# Redesigning a nanobody against a sporulation protein of Evtepia gabavorous

The target, a sporulation protein from Evtepia gabavorous or possibly one domain of it, is: MKLILQSTLRSLGITEKYAGFSLAVTAISLCFERPSRLRSVTKEVYWETAELHGCNRSDVERNIRTVIHHAWKVNRPGLQALSEYPLLAPPSVSDFLQIMVSHLKKAMLPIQGTNAG

The starting binder, a nanobody of 117 residues, is: QVQLQESGGGLVQPGGSLRLSCAASGFTLFDSPNRWYRQAPGEEREFVAFILGLFEVTNYADSVKGRFTISRDNGKNTLYLQMNSLKPEDTAVYFCVASLSPGNKSWGQGTQVTVSS

The two are predicted to dock like this:
């Protein structure tokens, strides 16, 4: 259960050697727990991730964008397979977070008290 | 009423172990990042560790890596910090912290940990 997020990222070529790996893991987990965070990613995701990791907020978005572009270059089919719609370009960080959350929600059974809002 | 209550602090010899607990009421821990901070007298509070979400994403301050383990029991709505191989430098008041909303955190009262021979 708890390794599926990291395994999914590794399958895309996003590994621990990238600064964006741990940041992406945190950002995706924040959005998974409360999907409403996706309505304001700068405030709800990037700032919280930066605080949790002791780094600059602009570095969070930049480092995650870097690993998305890497995944696009080295495993575009894998990235496409996670998406419910055709990807014509590397997704934005916000879109990538949504893609990952949607994929993980489908791959896992909901816990009692699922957010329906 | 949101409340966090720490327990498990005390006096221990160098090399010893302690397990801190933080019971939460009025909200659910697993919806948000949960953190431990510590503060030695006359110093700024210092990040120790966080745990996040169903995937149990964790991170640790370099000074405690390999010695401290953060965990939680969602059924008991309780956050834990297992502290092994304690050093005098670990002497501090330890606080659990939960994020309630953007920019709104709840802090416990703290529990004193003293490591001395």
């Amino acid at each position: 259960m708890k390794l599926i997020l990291q395994s999914t990222l590794r399958s895309l070529g996003i590994t621990e050697k990238y600064a964006g790996f741990s940041l992406a893991v945190t950002a995706i987990s924040l959005c998974f727990e409360r999907p409403s965070r996706l309505r304001s990613v700068t405030k709800e995701v990037y700032w919280e991730t930066a605080e949790l990791h002791g780094c600059n907020r602009s570095d969070v978005e930049r480092n995650i964008r870097t690993v998305i572009h890497h995944a696009w270059k080295v495993n575009r089919p894998g990235l496409q397979a996670l998406s419910e719609y055709p990807l014509l370009a590397p997704p934005s960080v916000s879109d990538f977070l949504q893609i990952m959350v949607s994929h993980l929600k489908k791959a896992m059974l909901p816990i009692q008290g699922t957010n329906a809002g | 009423q949101v409340q966090l209550q720490e327990s498990g602090g005390g006096l221990v010899q160098p090399g010893g172990s302690l397990r801190l607990s933080c019971a939460a009421s009025g909200f659910t821990l697993f919806d948000s990042p949960n953190r431990w901070y510590r503060q030695a007298p006359g110093e700024e509070r210092e990040f120790v560790a966080f745990i996040l979400g169903l995937f149990e994403v964790t991170n640790y301050a370099d000074s405690v890596k390999g010695r401290f383990t953060i965990s939680r029991d969602n059924g008991k709505n309780t956050l834990y910090l297992q502290m092994n191989s304690l050093k005098p430098e670990d002497t501090a008041v330890y606080f659990c912290v939960a994020s309630l909303s953007p920019g709104n955190k709840s802090w416990g009262q703290g529990t004193q940990v003293t490591v001395s021979s």

The site is mostly helical. It includes a hydrophobic patch (Ile4, Leu5, Phe32, Leu104, Met108), a stretch from Val25 to Leu30, and a charged region (Lys43, Glu44, Glu48, Glu51) followed by Leu52 and His53. The nanobody meets it with its three binding loops, CDR1 to CDR3. Both chains are numbered sequentially, without an antibody numbering scheme. All complexes here are models, and every outcome is predicted from them, not measured.

Round 1. P33I/V57Q changes CDR1 Pro33, which lies against the target's Leu30, Glu48 and Leu52, and CDR2 Val57, which touches its Val25. Computationally, this binder compares very unfavorably with the starting design, which is retained. No reliable complex emerges. Larger side chains may fit these contacts poorly, but the two mutations cannot be judged separately.

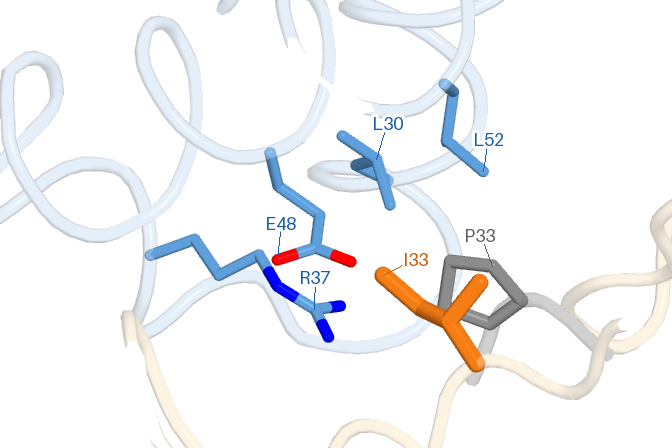
P33I near target Leu30, Glu48 and Leu52, with the old side chain gray, the new one orange and target residues blue. Throughout, dashed lines are the polar contacts of just the one model drawn; the text follows the consensus of the predictions, so the two can differ.

Round 2. S32T/F55P/S99N alters two serines, at CDR1 position 32 and CDR3 position 99, that hydrogen-bond to target Arg34 and Glu48 respectively. It also replaces CDR2 Phe55, which sits in the hydrophobic patch. In the models, the combination appears to compromise binding severely and is dropped. The binder finds no dependable position, perhaps because proline cannot fill the ring's place and constrains the backbone.

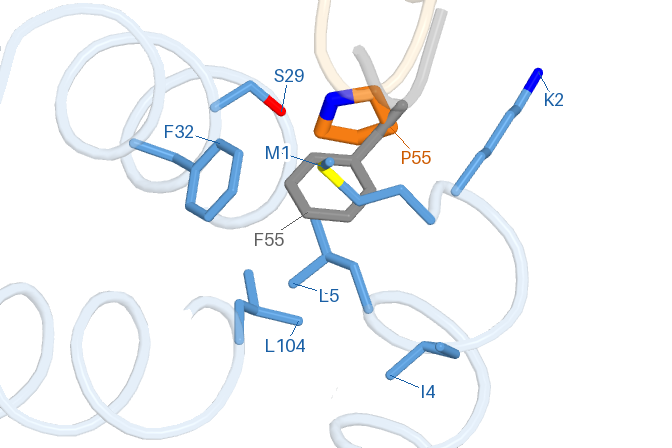
F55P among target Lys2, Ile4, Leu5, Phe32 and Leu104.

Round 3. P33A/G53A/F55L trims the binder's Pro33 and Phe55 from their nonpolar contacts and adds a methyl group at CDR2 Gly53, which grazes target Ser29 and Glu33. If these mutations are made, binding is predicted to be much poorer, so none is kept. The complex is too uncertain to read. Leucine is hydrophobic, but may lack the broad, flat surface the patch needs.

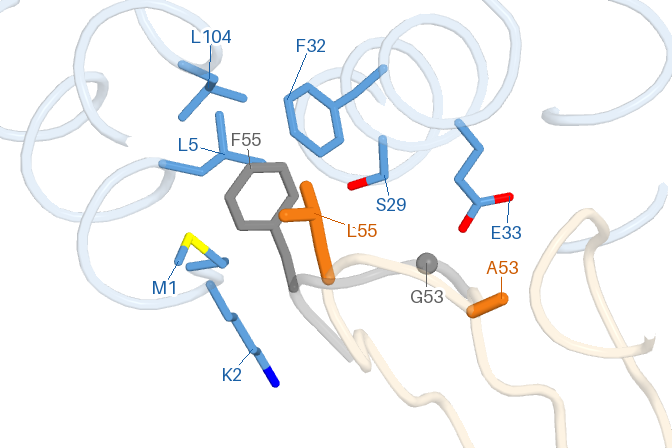
F55L/G53A beside target Leu5, Ser29, Phe32 and Glu33.

Round 4. F30S/S32L/F55Y replaces CDR1 Phe30, which only brushes target Glu33, removes the hydroxyl that bonds to target Arg34, and adds one to the ring in the patch. The set is predicted to strongly disfavor complex formation and is discarded. No credible arrangement results. Burying tyrosine's hydroxyl among nonpolar residues could be costly, although the CDR1 mutations may contribute.

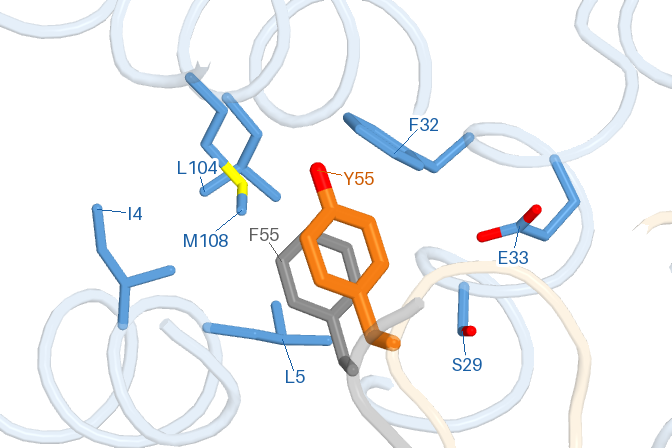
F55Y, overlaid on the earlier design's pose, among target Ile4, Leu5, Phe32, Leu104 and Met108.

Round 5. E56I/V57Y/S99Y replaces CDR2 Glu56, which forms a salt bridge with target Lys2, and puts tyrosines at the contacts with target Val25 and Glu48. The result is a far looser predicted binder than the starting design, which stands. Its placement is unresolved. Losing a charge pair while inserting two bulky rings is a plausible cause.

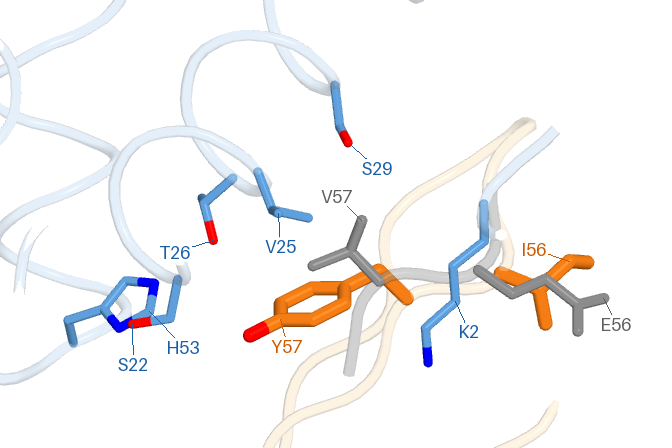
V57Y/E56I near target Lys2, Val25 and Thr26.

Round 6. L54W/F55Y/S99G enlarges CDR2 Leu54, which rests on target Phe32 and Met108 and hydrogen-bonds through its backbone to Glu33. It also returns to tyrosine in the patch and removes the serine that bonds to target Glu48. Computationally, this binder fares far worse than the starting design and is set aside. With no trustworthy complex, crowding by two enlarged neighbors is only a conjecture.

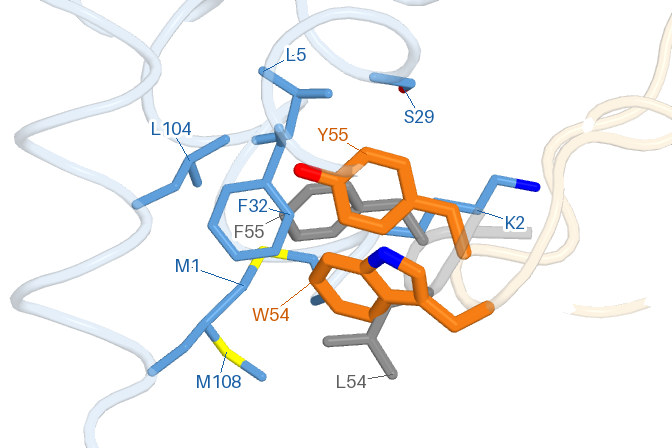
F55Y/L54W near target Leu5, Phe32, Leu104 and Met108.

Round 7. L54V/P102V shortens the leucine on target Phe32 and Met108 and replaces CDR3 Pro102, which lies against target Lys43 and Glu44. The pair appears to boost predicted binding, giving the new best design so far. Binder Val54 keeps Phe32 and the backbone bond to Glu33 but loses Met108, while Val102 keeps only Glu44. These contacts do not explain the gain, though removing proline may let CDR3 settle more comfortably.

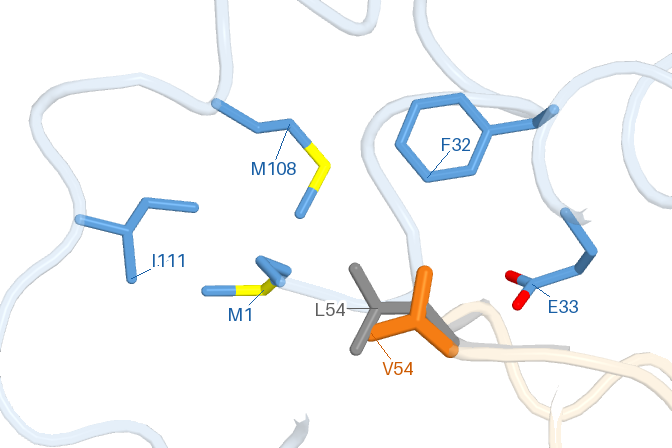
L54V beside target Phe32, Glu33 and Met108.

Round 8. F30R/G53S changes two binder residues that lightly touch target Glu33, with Gly53 also skimming target Ser29. With these mutations, binding is expected to be much poorer, and the round 7 design remains. Binder Arg30 still hardly reaches Glu33, whereas Ser53 packs against it and gains a backbone hydrogen bond. The added contacts do not account for the loss. Possibly the CDR2 turn needs a backbone shape that glycine adopts most easily.

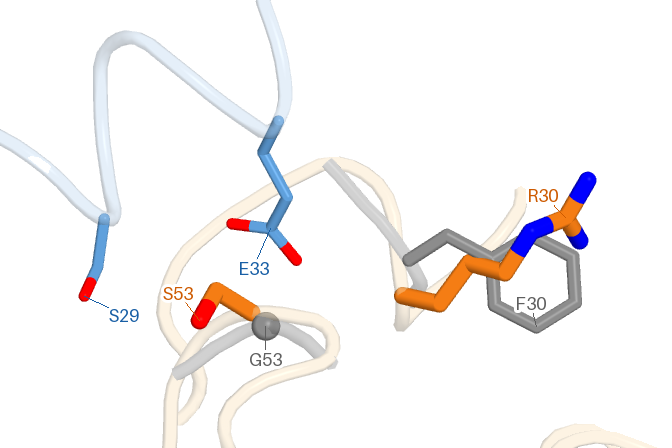
G53S/F30R near target Ser29 and Glu33.

Round 9. P33H/G53R/K105Q enlarges the proline on target Leu30 and Leu52 and the glycine near target Ser29 and Glu33. It also neutralizes CDR3 Lys105, the salt-bridge partner of target Glu51. By prediction, the trio greatly disfavors complex formation and is not kept. No convincing complex forms, and both crowding and the lost charge could be responsible.

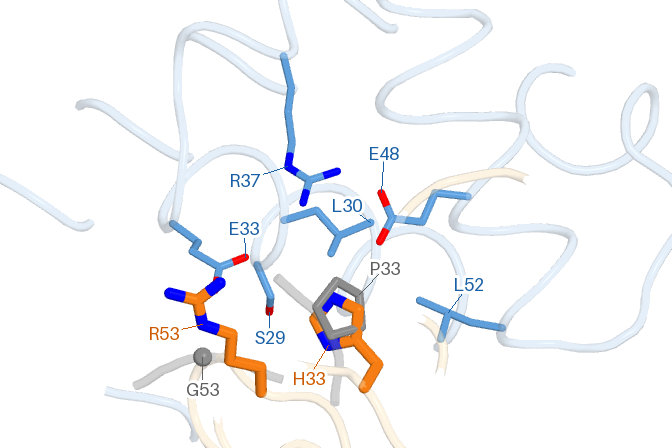
P33H/G53R near target Ser29, Leu30, Glu33 and Leu52.

Round 10. P33S/L52V makes that same proline position polar and shortens the binder's CDR2 Leu52, which covers target Thr26, Ser29 and Leu30. The variant is modeled as a much looser binder than the best design so far and is abandoned. Binder Ser33 trades nonpolar packing for a hydrogen bond to Glu48, and Val52 no longer reaches Thr26. Binder Leu100 gains a backbone bond to target Arg34, but the new polar contacts apparently do not repay the lost packing.

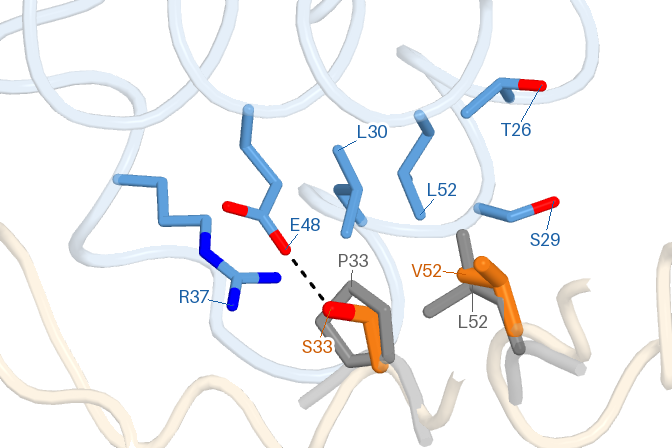
L52V/P33S near target Thr26, Ser29, Leu30, Glu48 and Leu52.

Round 11. P33V/L100W/S101N again replaces the proline on target Leu30 and Leu52, along with two CDR3 residues that have no lasting target contact. Computationally, this binder compares favorably with the best design so far and replaces it. Binder Val33 retains only target Leu52, Trp100 forms backbone hydrogen bonds with target Arg34 and Arg37, and Asn101 grazes Arg34 and Glu48. Binder Val102 shifts from Glu44 to Trp47 and Glu48. This suggests a better-seated CDR3, although no single mutation can be credited.

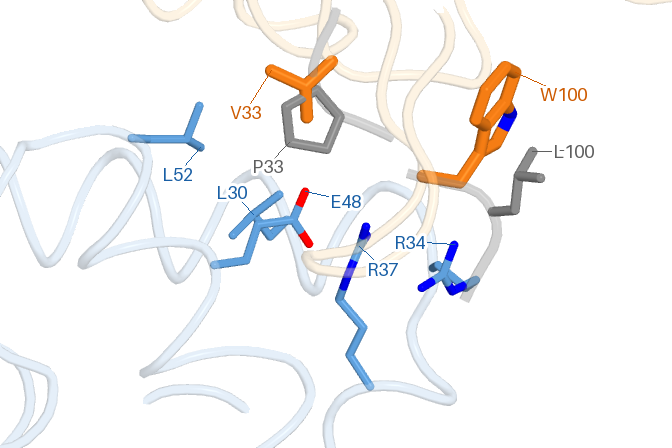
P33V/L100W near target Leu30, Arg34, Arg37 and Leu52.

Round 12. F30L/S32T/G103D changes the phenylalanine that brushes target Glu33, together with binder Ser32 and CDR3 Gly103, neither in steady contact at this stage. The combination appears to improve modeled binding and is carried forward. Binder Asp103 forms a salt bridge with target Lys43, which Val102 now also touches, while the CDR1 substitutions add no contacts. The charge pair is the likeliest explanation, though it is not tested alone.

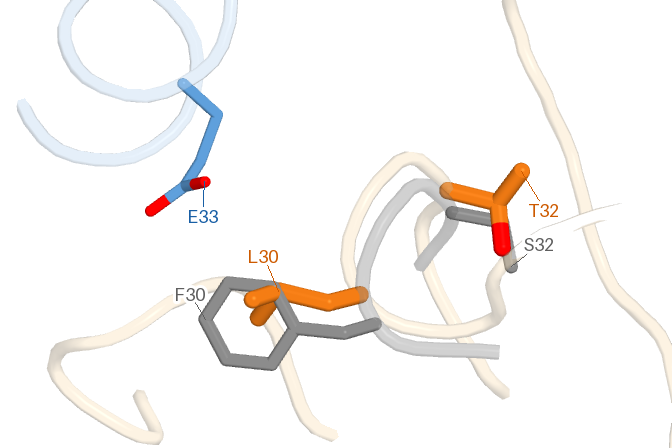
F30L/S32T near target Glu33.

Round 13. V33P/N101R restores proline in place of the valine on target Leu52 and replaces the asparagine that skims target Arg34, Glu44 and Glu48. If both are made, predicted binding is poorer, so the round 12 design stays. Binder Pro33 regains target Leu30, and Arg101 and Arg35 form salt bridges with target Glu44 and Glu48 respectively. However, Trp100 loses its bond to target Arg37, hinting that the new pairings come at the cost of CDR3's seating.

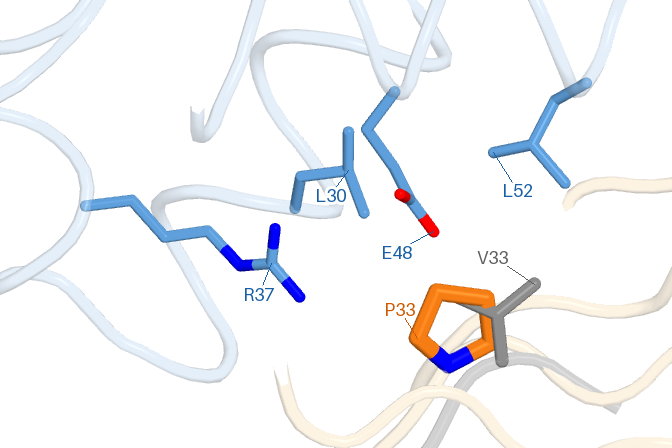
V33P near target Leu30, Arg37, Glu48 and Leu52.

Round 14. D31E/F55G/K105H lengthens CDR1 Asp31, which has no stable contact, removes the ring from the hydrophobic patch, and replaces the lysine paired with target Glu51. These mutations are predicted to disfavor complex formation heavily and are dropped. The model cannot place the binder with confidence. Glycine would leave the patch uncovered, and mostly neutral histidine is a poor substitute in a salt bridge.

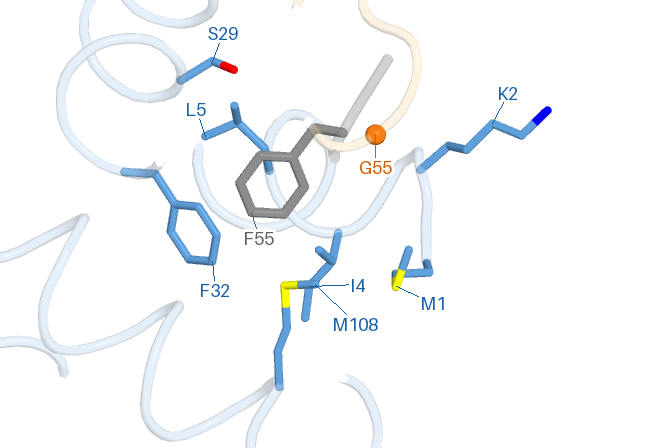
F55G, overlaid on the earlier design's pose, among target Ile4, Leu5, Phe32 and Met108.

Round 15. G53L/V54K changes the glycine near target Ser29 and Glu33 and the valine that rests on target Phe32 and bonds to Glu33. The product is expected to bind far more loosely than the best design so far and is rejected. No reliable complex is obtained. Leucine may strain the turn, and lysine brings charge to a nonpolar contact.

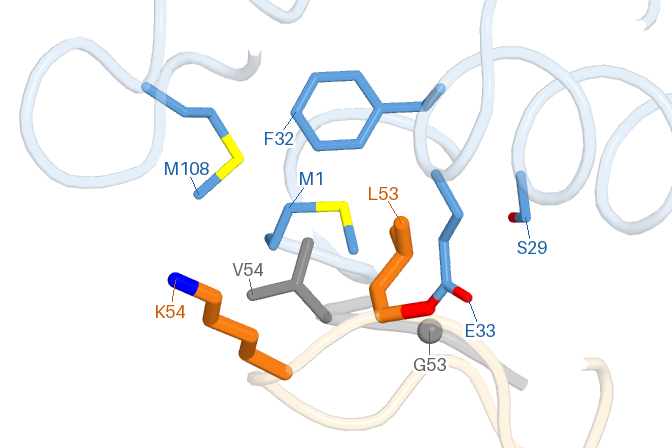
V54K/G53L near target Ser29, Phe32, Glu33 and Met108.

Round 16. D31A/F50V shortens the noncontacting binder Asp31 and CDR2 Phe50, which lies against target Leu52 and His53. Computationally, this binder compares very unfavorably with the best design so far and is not adopted. Binder Val50 loses His53, Glu56 loses its salt bridge to target Lys2, and Ala31 remains out of contact. Binder Leu30, Arg35 and Val54 gain contacts with target Glu33, Glu48 and Met1 respectively, suggesting that the interface shifts without making up for the missing ring.

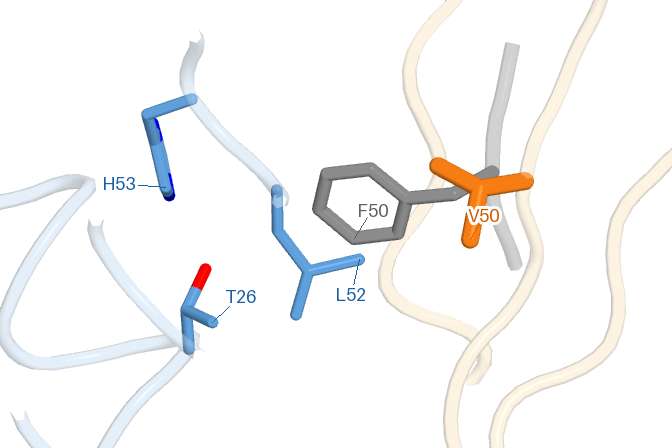
F50V near target Thr26, Leu52 and His53.

The best design overall comes from round 12 and carries F30L/S32T/P33V/L54V/L100W/S101N/P102V/G103D. Its interface is confidently modeled, and it is predicted to bind far better than the starting design.

Its sequence is: QVQLQESGGGLVQPGGSLRLSCAASGFTLLDTVNRWYRQAPGEEREFVAFILGVFEVTNYADSVKGRFTISRDNGKNTLYLQMNSLKPEDTAVYFCVASWNVDNKSWGQGTQVTVSS

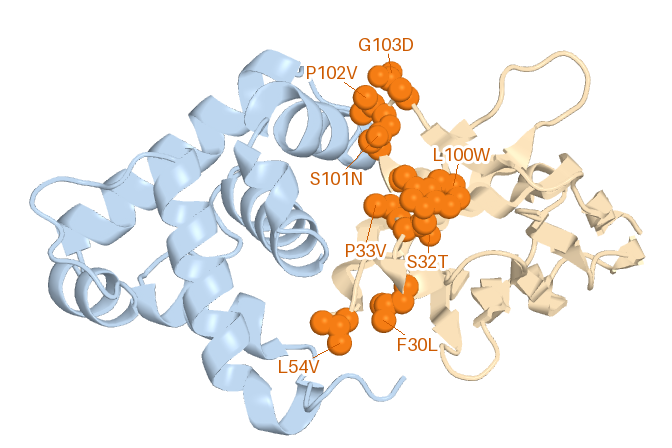
The final complex, with the target pale blue, the binder pale orange and side chains that differ from the start as orange spheres.

The predictions favor a binder whose CDR2 supplies most of the nonpolar packing. Phe55 fills the target's hydrophobic patch, Phe50 covers its Leu52 and His53, and binder Leu52 spans its Thr26, Ser29 and Leu30. Compact valines suit binder positions 33, 54, 57 and 102. Charges are best matched to the target's: binder Glu56 to Lys2, Asp103 to Lys43, and Arg35 and Lys105 to Glu51. Tryptophan at binder position 100 accompanies backbone bonds to target Arg34 and Arg37.

The models argue against replacing the binder's Phe55 or Gly53, shortening its Phe50 or Leu52, placing bulky or charged residues at 54, and trading nonpolar packing for extra polar contacts. Because every round combines mutations, these preferences remain inferences, best supported at positions 53 and 55, where several different replacements all accompany large predicted losses.